Designing a minibinder against YloU

How can a small helical protein cover a surface where greasy and charged side chains sit side by side? On YloU, an alkaline shock family protein from Micrococcaceae, the site mixes methionine, isoleucine and phenylalanine with arginines and glutamates, which are costly to bury without partners. All structures and binding effects described here are computed predictions, not measurements.

The target, possibly one domain of the protein: MEMTPGPGGPPSCDRSEDDIWDRLDLPPDAHERACPHCTQQRERLQPLLEATRRWRTDPEETAEEDAALERIRRSAMEGIRAEIRRGRRVRVKVSQRGPIDISVFVLNEVIRRAADSVEGIELGRHGASSATDASGHPAVVCQVNVQMRPGERAVDLSNRLRAAVTDALAAELGVTPASVDITVEDIIDE

The starting binder: SEEKIESILKQIEDAFERNFGNIELFKKEMKKIIEEEDLDPEEKIFVKSIFSEIEYKLEKALS

A model of the two together, with the target as the first chain:
Amino acid sequence: MEMTPGPGGPPSCDRSEDDIWDRLDLPPDAHERACPHCTQQRERLQPLLEATRRWRTDPEETAEEDAALERIRRSAMEGIRAEIRRGRRVRVKVSQRGPIDISVFVLNEVIRRAADSVEGIELGRHGASSATDASGHPAVVCQVNVQMRPGERAVDLSNRLRAAVTDALAAELGVTPASVDITVEDIIDE
Amino acid sequence: SEEKIESILKQIEDAFERNFGNIELFKKEMKKIIEEEDLDPEEKIFVKSIFSEIEYKLEKALS
């Protein structure tokens, strides 16, 4: 097991593999230096980053480029296996019989399906995390990044997406998020 | 069950290896794995969420 609460009981890590990948070419930040999960993931992903860099620098088709792409695909599977073993769950509420936790994979799948129902966007990074509401109870916060097609009104699109995500979580999981935070990252042609 | 989930992950990895470069065929094999396993409803939801994550990450990596 890769979980390690031992050194002073560090806080849970909410960083996804995608979050770690995007910072891999930067020096580790304060969290990454202190977090065993982030440290381990950075070490696993470094050879993969080097492989993708070689591929981009020399775009001529070669057998080594095909092998680099295959390593990228296999690393996606290894990352998913590692996250399943880590067992990340989000506390969504506390009932009379105790806390109710839901797998991040299930929450993400519901968010993805809800986002797919909304026209005019391309879904980017998304996720859910546990927060504490004003009454001190666990609550879910969703983050959804999108790219928007030209001609859409950002406020209208954001409201439709927020409603779709909120409605899907309530209907499918019985979860009412405290917030659904939508970021329009860019406007795209396709 | 942890052992059942591990067996399913192994089957997914094998299907991916057989079908790299053909994501549609891989998706078909993942669906077949769910249909052939004796999963209770909560296990089925979880496995489907794993499939969704795999599809998302592969599409992201290839785009």

1. What do F20I, in a binder loop, and Y56D, in helix 3, do together? They are predicted to destabilize the complex. Phe20 rests on the target's Glu70, and Tyr56 lies against target Arg112 and His126 while hydrogen-bonding to the Gly124 backbone. Losing both rings may cost contact surface, but the variant cannot be placed reliably.

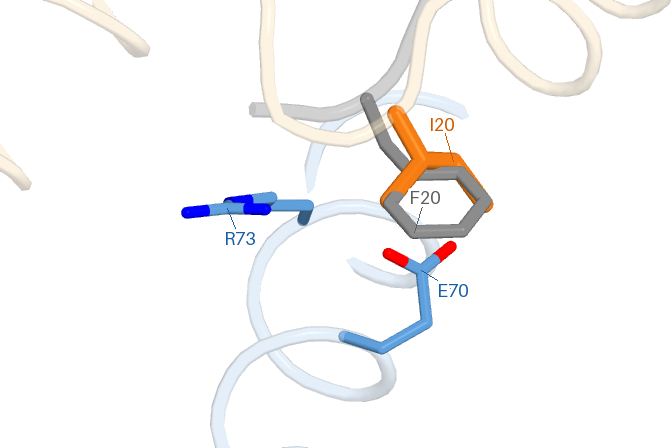
F20I overlaid on the earlier pose near Glu70 and Arg73, with the old side chain gray, the new one orange and target residues blue. The close-ups each come from a single predicted structure, whose polar contacts are dashed; the description keeps to bonds found in a majority of the models.

2. What about E6K in helix 1, F20L in the loop and I54V in helix 3? The prediction is a less stable complex. Lysine replaces a glutamate paired with target Arg81, inviting repulsion, and valine shortens a side chain touching target Met77 and Ile80. The pose is uncertain, so these explanations are tentative.

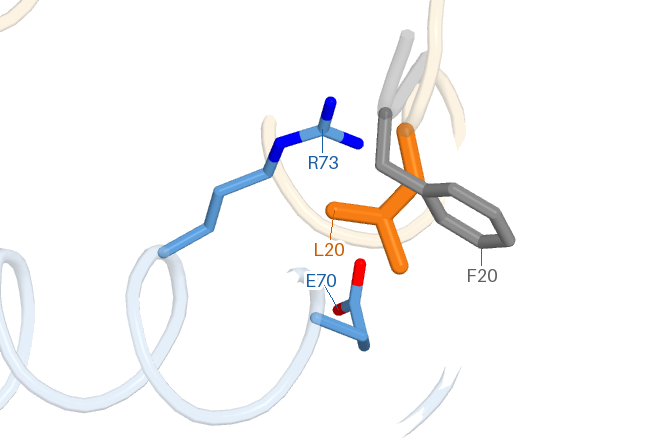
F20L overlaid on the earlier pose near target Glu70 and Arg73.

3. How do E53F and L62I, both in helix 3, fare? They are predicted to stabilize the complex and enter the working design. Glu53 forms a salt bridge with target Arg112 but also lies against nonpolar Ile80 and Phe105. In a shifted pose, Phe53 gives up the bridge and covers target Ala76, Ile80, Phe105 and Glu109. A ring probably suits this greasy patch better. Position 62 has no lasting target contact before or after.

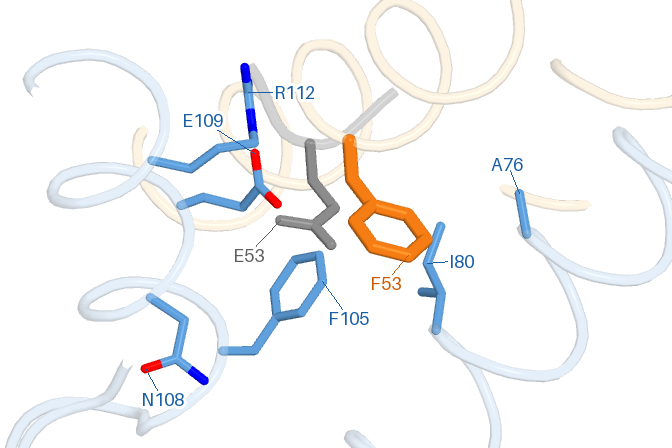
E53F among target Ala76, Ile80, Phe105, Glu109 and Arg112.

4. What follows from E6D in helix 1 with F46M and Y56R in helix 3? Together they destabilize the modelled complex. The binder shifts, Asp6 pairs with target Arg85 instead of Arg81, and Met46 lacks the old ring's contact with target Ser103. Arg56 finds target Asp18 and Glu109 but sits close to Arg112, whose like charge may offset those gains.

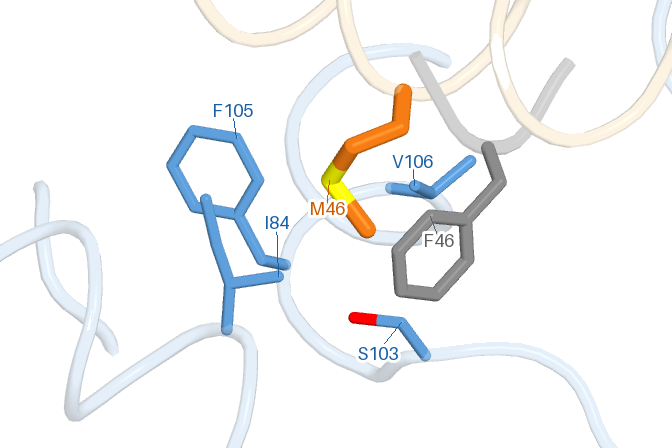
F46M beside target Ile84, Ser103, Phe105 and Val106.

5. What happens with F20I in the loop and K48R and I50M in helix 3? A more stable complex is predicted, and all three are kept. As the pose adjusts, position 20 leaves target Asp66 for Glu70 and Arg74, and its backbone hydrogen-bonds to Arg73. Met50 trades target Ile80 for Ile84 while keeping Phe105, and Arg48 makes no steady contact. F20I also appears in step 1, so its effect may depend on the accompanying residues.

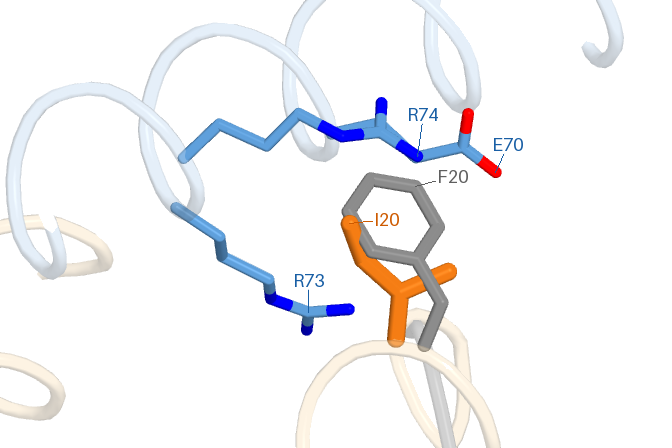
F20I near target Glu70, Arg73 and Arg74, with the old binder overlaid on the new pose.

6. How does the complex respond to L9V in helix 1 and S49A and I54V in helix 3? It is predicted to be strongly destabilized. Val9 and Ala49 keep their predecessors' target partners, but whereas Ile54 presses on target Ile80 and Ile84, Val54 only grazes Met77 and Ile80. The binder shifts, and its Phe16 loses target Arg74 and Met77. Looser nonpolar packing is a plausible cause.

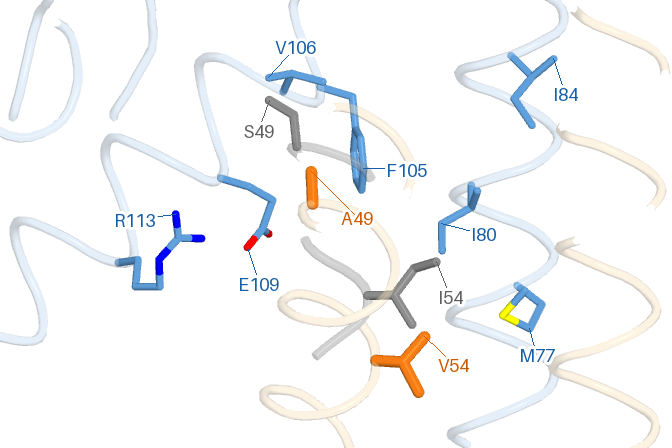
S49A and I54V near target Met77, Ile80, Ile84, Phe105, Val106 and Glu109.

7. What is the effect of E13N in helix 1 with F53D in helix 3? The pair is predicted to destabilize the complex severely, and no dependable pose emerges. Asparagine cannot preserve Glu13's salt bridge to target Arg81. Aspartate replaces a ring lying on target Ile80, Glu83, Phe105 and Glu109, so it would probably strand a negative charge among greasy and acidic neighbors.

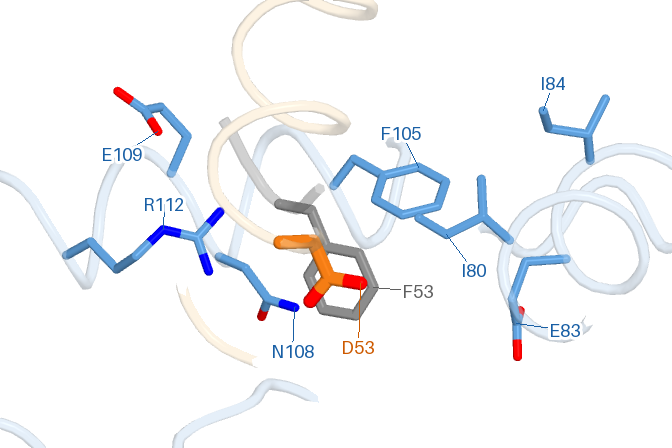
F53D among target Ile80, Glu83, Phe105 and Glu109.

8. And E13Q with F16H, both in helix 1? Again a large destabilization is predicted, with the binder's placement in doubt. Glutamine removes the charge facing target Arg81. Phe16 lies across target Arg73, Arg74 and Met77, and the smaller, more polar histidine may cover their nonpolar parts less well.

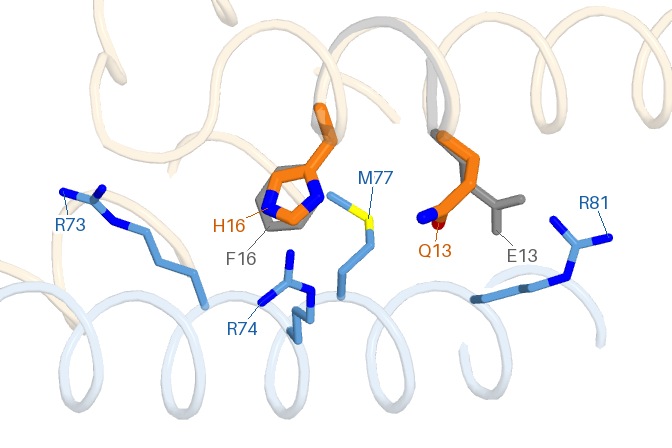
F16H and E13Q overlaid on the earlier pose near target Arg73, Arg74, Met77 and Arg81.

9. What comes of F16E in helix 1 with L58M and I62L in helix 3? These changes are expected to destabilize the complex. Glu16 gains a salt bridge to target Arg73 but loses Arg74 and Met77. In the shifted pose, Met58 leaves target Ile80 and only brushes other residues, while position 62 moves from target Arg73 to Leu69. The new ion pair apparently cannot repay the lost packing.

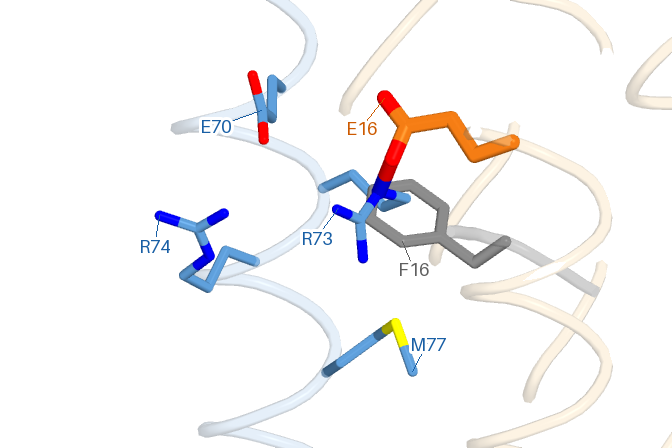
F16E beside target Glu70, Arg73, Arg74 and Met77.

10. Where do E13D in helix 1 and S49G in helix 3 lead? They stabilize the predicted complex and join the working design. Asp13 keeps the salt bridge to target Arg81. Ser49 touches target Phe105, Val106 and Glu109, whereas Gly49 makes only faint contact, and the binder's Ile45 and Arg48 now reach Glu109. Glycine usually costs helix stability, but here it may let the helix settle against the target.

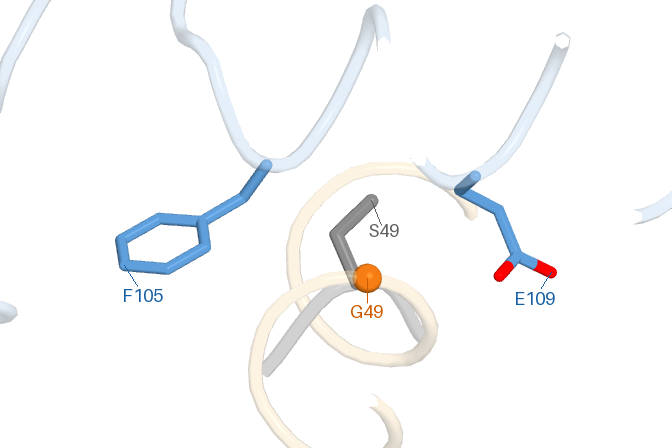
S49G near target Phe105 and Glu109, with the old binder overlaid on the new pose.

11. What do M50V, K60E and A61Y do to helix 3's fit? The model predicts a sharply destabilized complex. Position 50 moves from target Ile84 to Ile80, and Glu60 exchanges lysine's bridges to target Asp18 and Asp22 for one to Arg125. Tyr61 meets target Ala68, Leu69 and Ile72, replacing a backbone hydrogen bond to Thr52. Its bulk may drive the accompanying shift, which pulls binder Phe16 off target Arg74 and Met77.

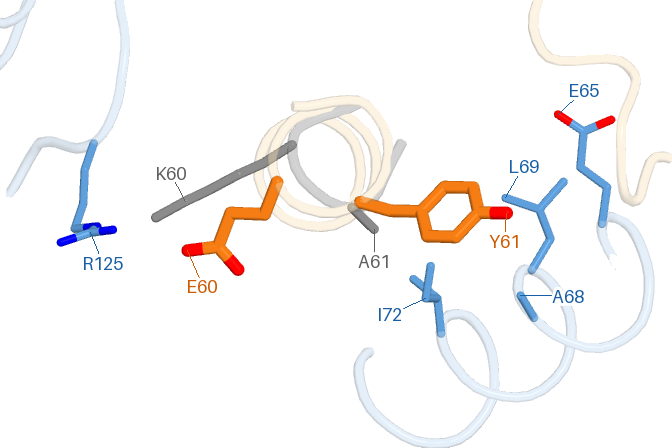
A61Y and K60E near target Ala68, Leu69, Ile72 and Arg125, with the old binder overlaid on the new pose.

12. How do F46W, L58F and A61L, all in helix 3, compare? They are predicted to destabilize the complex greatly. Trp46 hydrogen-bonds to target Ser103, Phe58 spreads from target Ile80 onto Ala76 and Met77, and Leu61 reaches target Trp21, Leu48, Thr52 and Ile72. Yet the binder moves, breaking Asp13's bridge to target Arg81 and Phe16's hold on target Arg74 and Met77. The added bulk seems to displace helix 1.

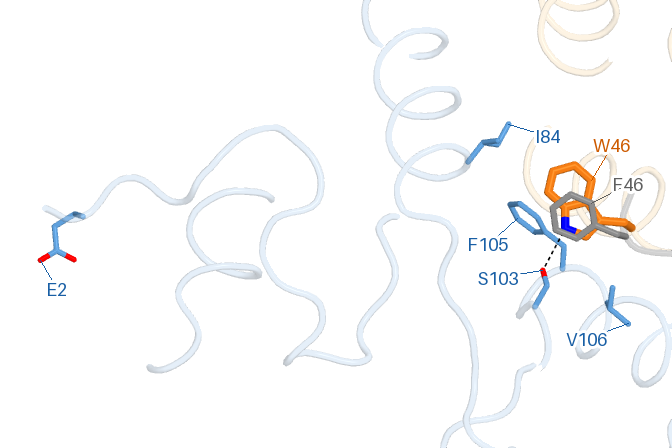
F46W beside target Ile84, Ser103, Phe105 and Val106.

13. What results from D13E in helix 1 with G49H and I54V in helix 3? Predicted stability falls steeply, and the pose is unreliable. Glu13 pairs with target Arg81 in earlier working designs, making it an unlikely culprit. Histidine may crowd target Phe105 and Glu109, while valine offers less to target Ile80 and Ile84.

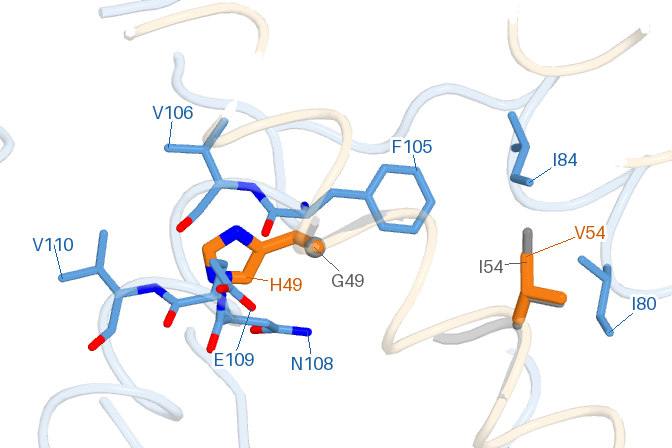
G49H and I54V overlaid on the earlier pose near target Ile80, Ile84, Phe105 and Glu109.

14. What about F46Y and Y56K in helix 3 with S63D at the binder's end? Predicted stability is essentially unchanged, and the working design stays. Tyr46 keeps target Ser103, Phe105 and Val106, and position 56 hardly meets the target as either residue. Asp63 loses a backbone hydrogen bond to target Arg56, suggesting that this peripheral contact matters little.

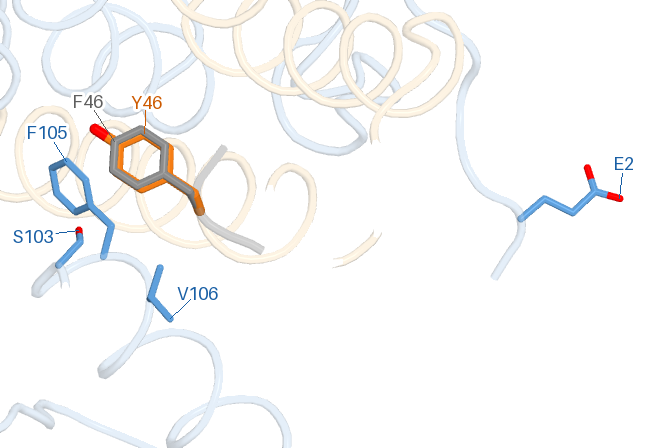
F46Y beside target Ser103, Phe105 and Val106.

15. How does D13Y in helix 1 combine with F46K and M50Y in helix 3? The set is predicted to stabilize the complex and is carried forward. Tyr13 replaces the salt bridge to target Arg81 with packing on Arg81 and Met77, while Tyr50 keeps target Ile84 and adds Phe105. Binder Ser52 gains a hydrogen bond to target Glu109. Lys46 keeps target Val106 but loses Ser103 and Phe105 and approaches like-charged Arg89, so the rings may be compensating for it.

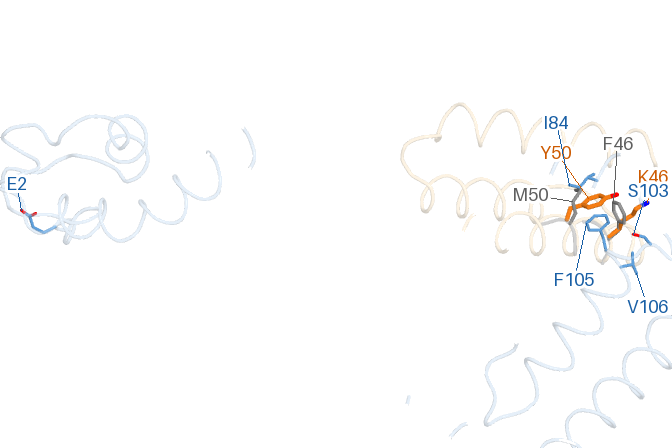
F46K and M50Y near target Ile84, Ser103, Phe105 and Val106.

16. What do I20F in the loop and I23M in helix 2 bring? A marked destabilization of the complex is predicted. Phe20 only skims target Glu70, Arg73 and Arg74, without Ile20's backbone hydrogen bond, and Met23 loses target Arg73. The binder shifts, taking its Ile45 and Lys46 off target Val106. Compact, branched side chains seem to fit this corner better.

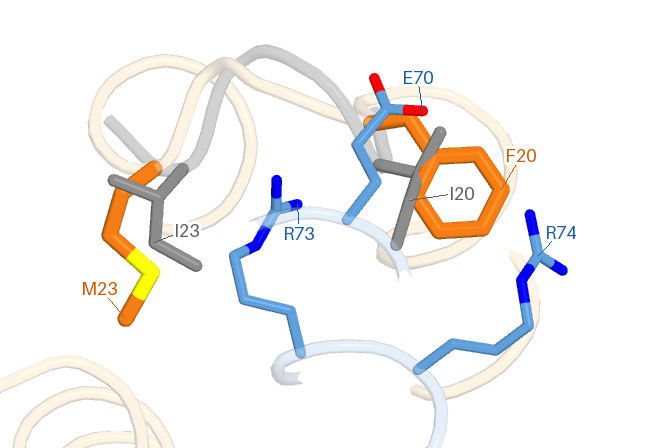
I20F and I23M near target Glu70, Arg73 and Arg74, with the old binder overlaid on the new pose.

17. What happens with F16Y in helix 1 and I45P and S52A in helix 3? They are predicted to destabilize the complex heavily, leaving no trustworthy pose. Tyrosine adds a hydroxyl to the ring facing target Arg73, Arg74 and Met77. Proline could distort the helix where Ile45 meets target Val106 and Glu109, and alanine cannot make Ser52's hydrogen bonds to target Glu109 and Arg112. Any of these could contribute.

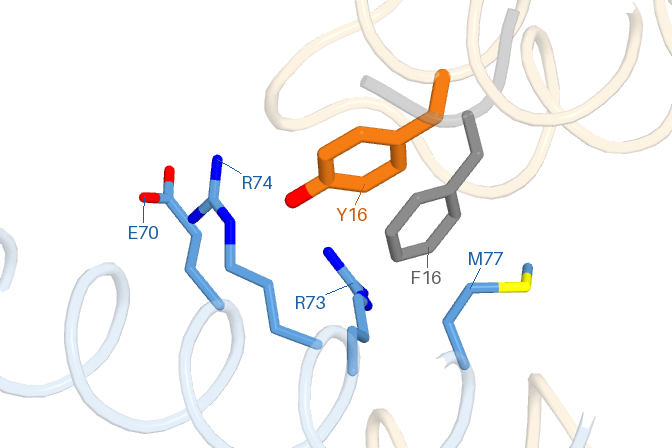
F16Y overlaid on the earlier pose near target Glu70, Arg73, Arg74 and Met77.

The best design comes from step 15. It has a confidently modelled interface and is predicted to form a far more stable complex than the starting binder.

Its sequence: SEEKIESILKQIYDAFERNIGNIELFKKEMKKIIEEEDLDPEEKIKVRGYFSFIEYKLEKAIS

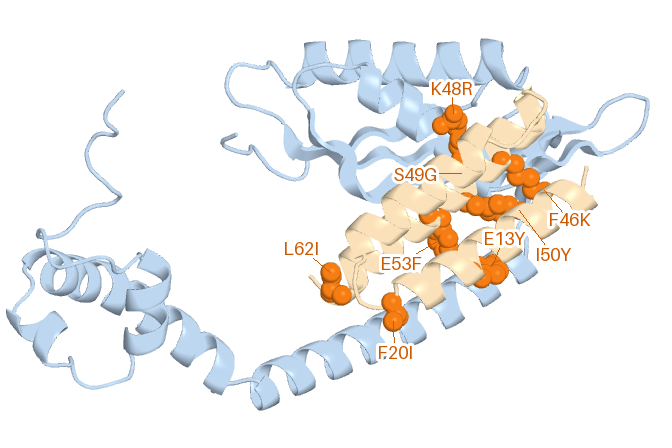
The final complex, with the target pale blue, the binder pale orange and side chains that differ from the start as orange spheres.

What does this target want from a binder? Because changes come in groups, individual preferences remain inferences. The predictions favor nonpolar cover for target Ile80, Ile84 and Phe105, supplied by aromatic rings at binder positions 50 and 53, isoleucine at 54 and leucine at 58. Along target Arg73, Arg74, Met77 and Arg81, they favor tyrosine at binder position 13, phenylalanine at 16 and isoleucines at 20 and 23, with the binder's Glu17 pairing with Arg74. Near target Glu109 and Arg112, the favored design has glycine at 49 and a hydrogen-bonding serine at 52.

The predictions argue against an acid at 53, more polar replacements for Phe16, valine at 54, bulk at 49 or 61, and proline at 45. Added contacts are a poor bargain in these models when the binder shifts and Phe16 loses target Met77 and Arg74.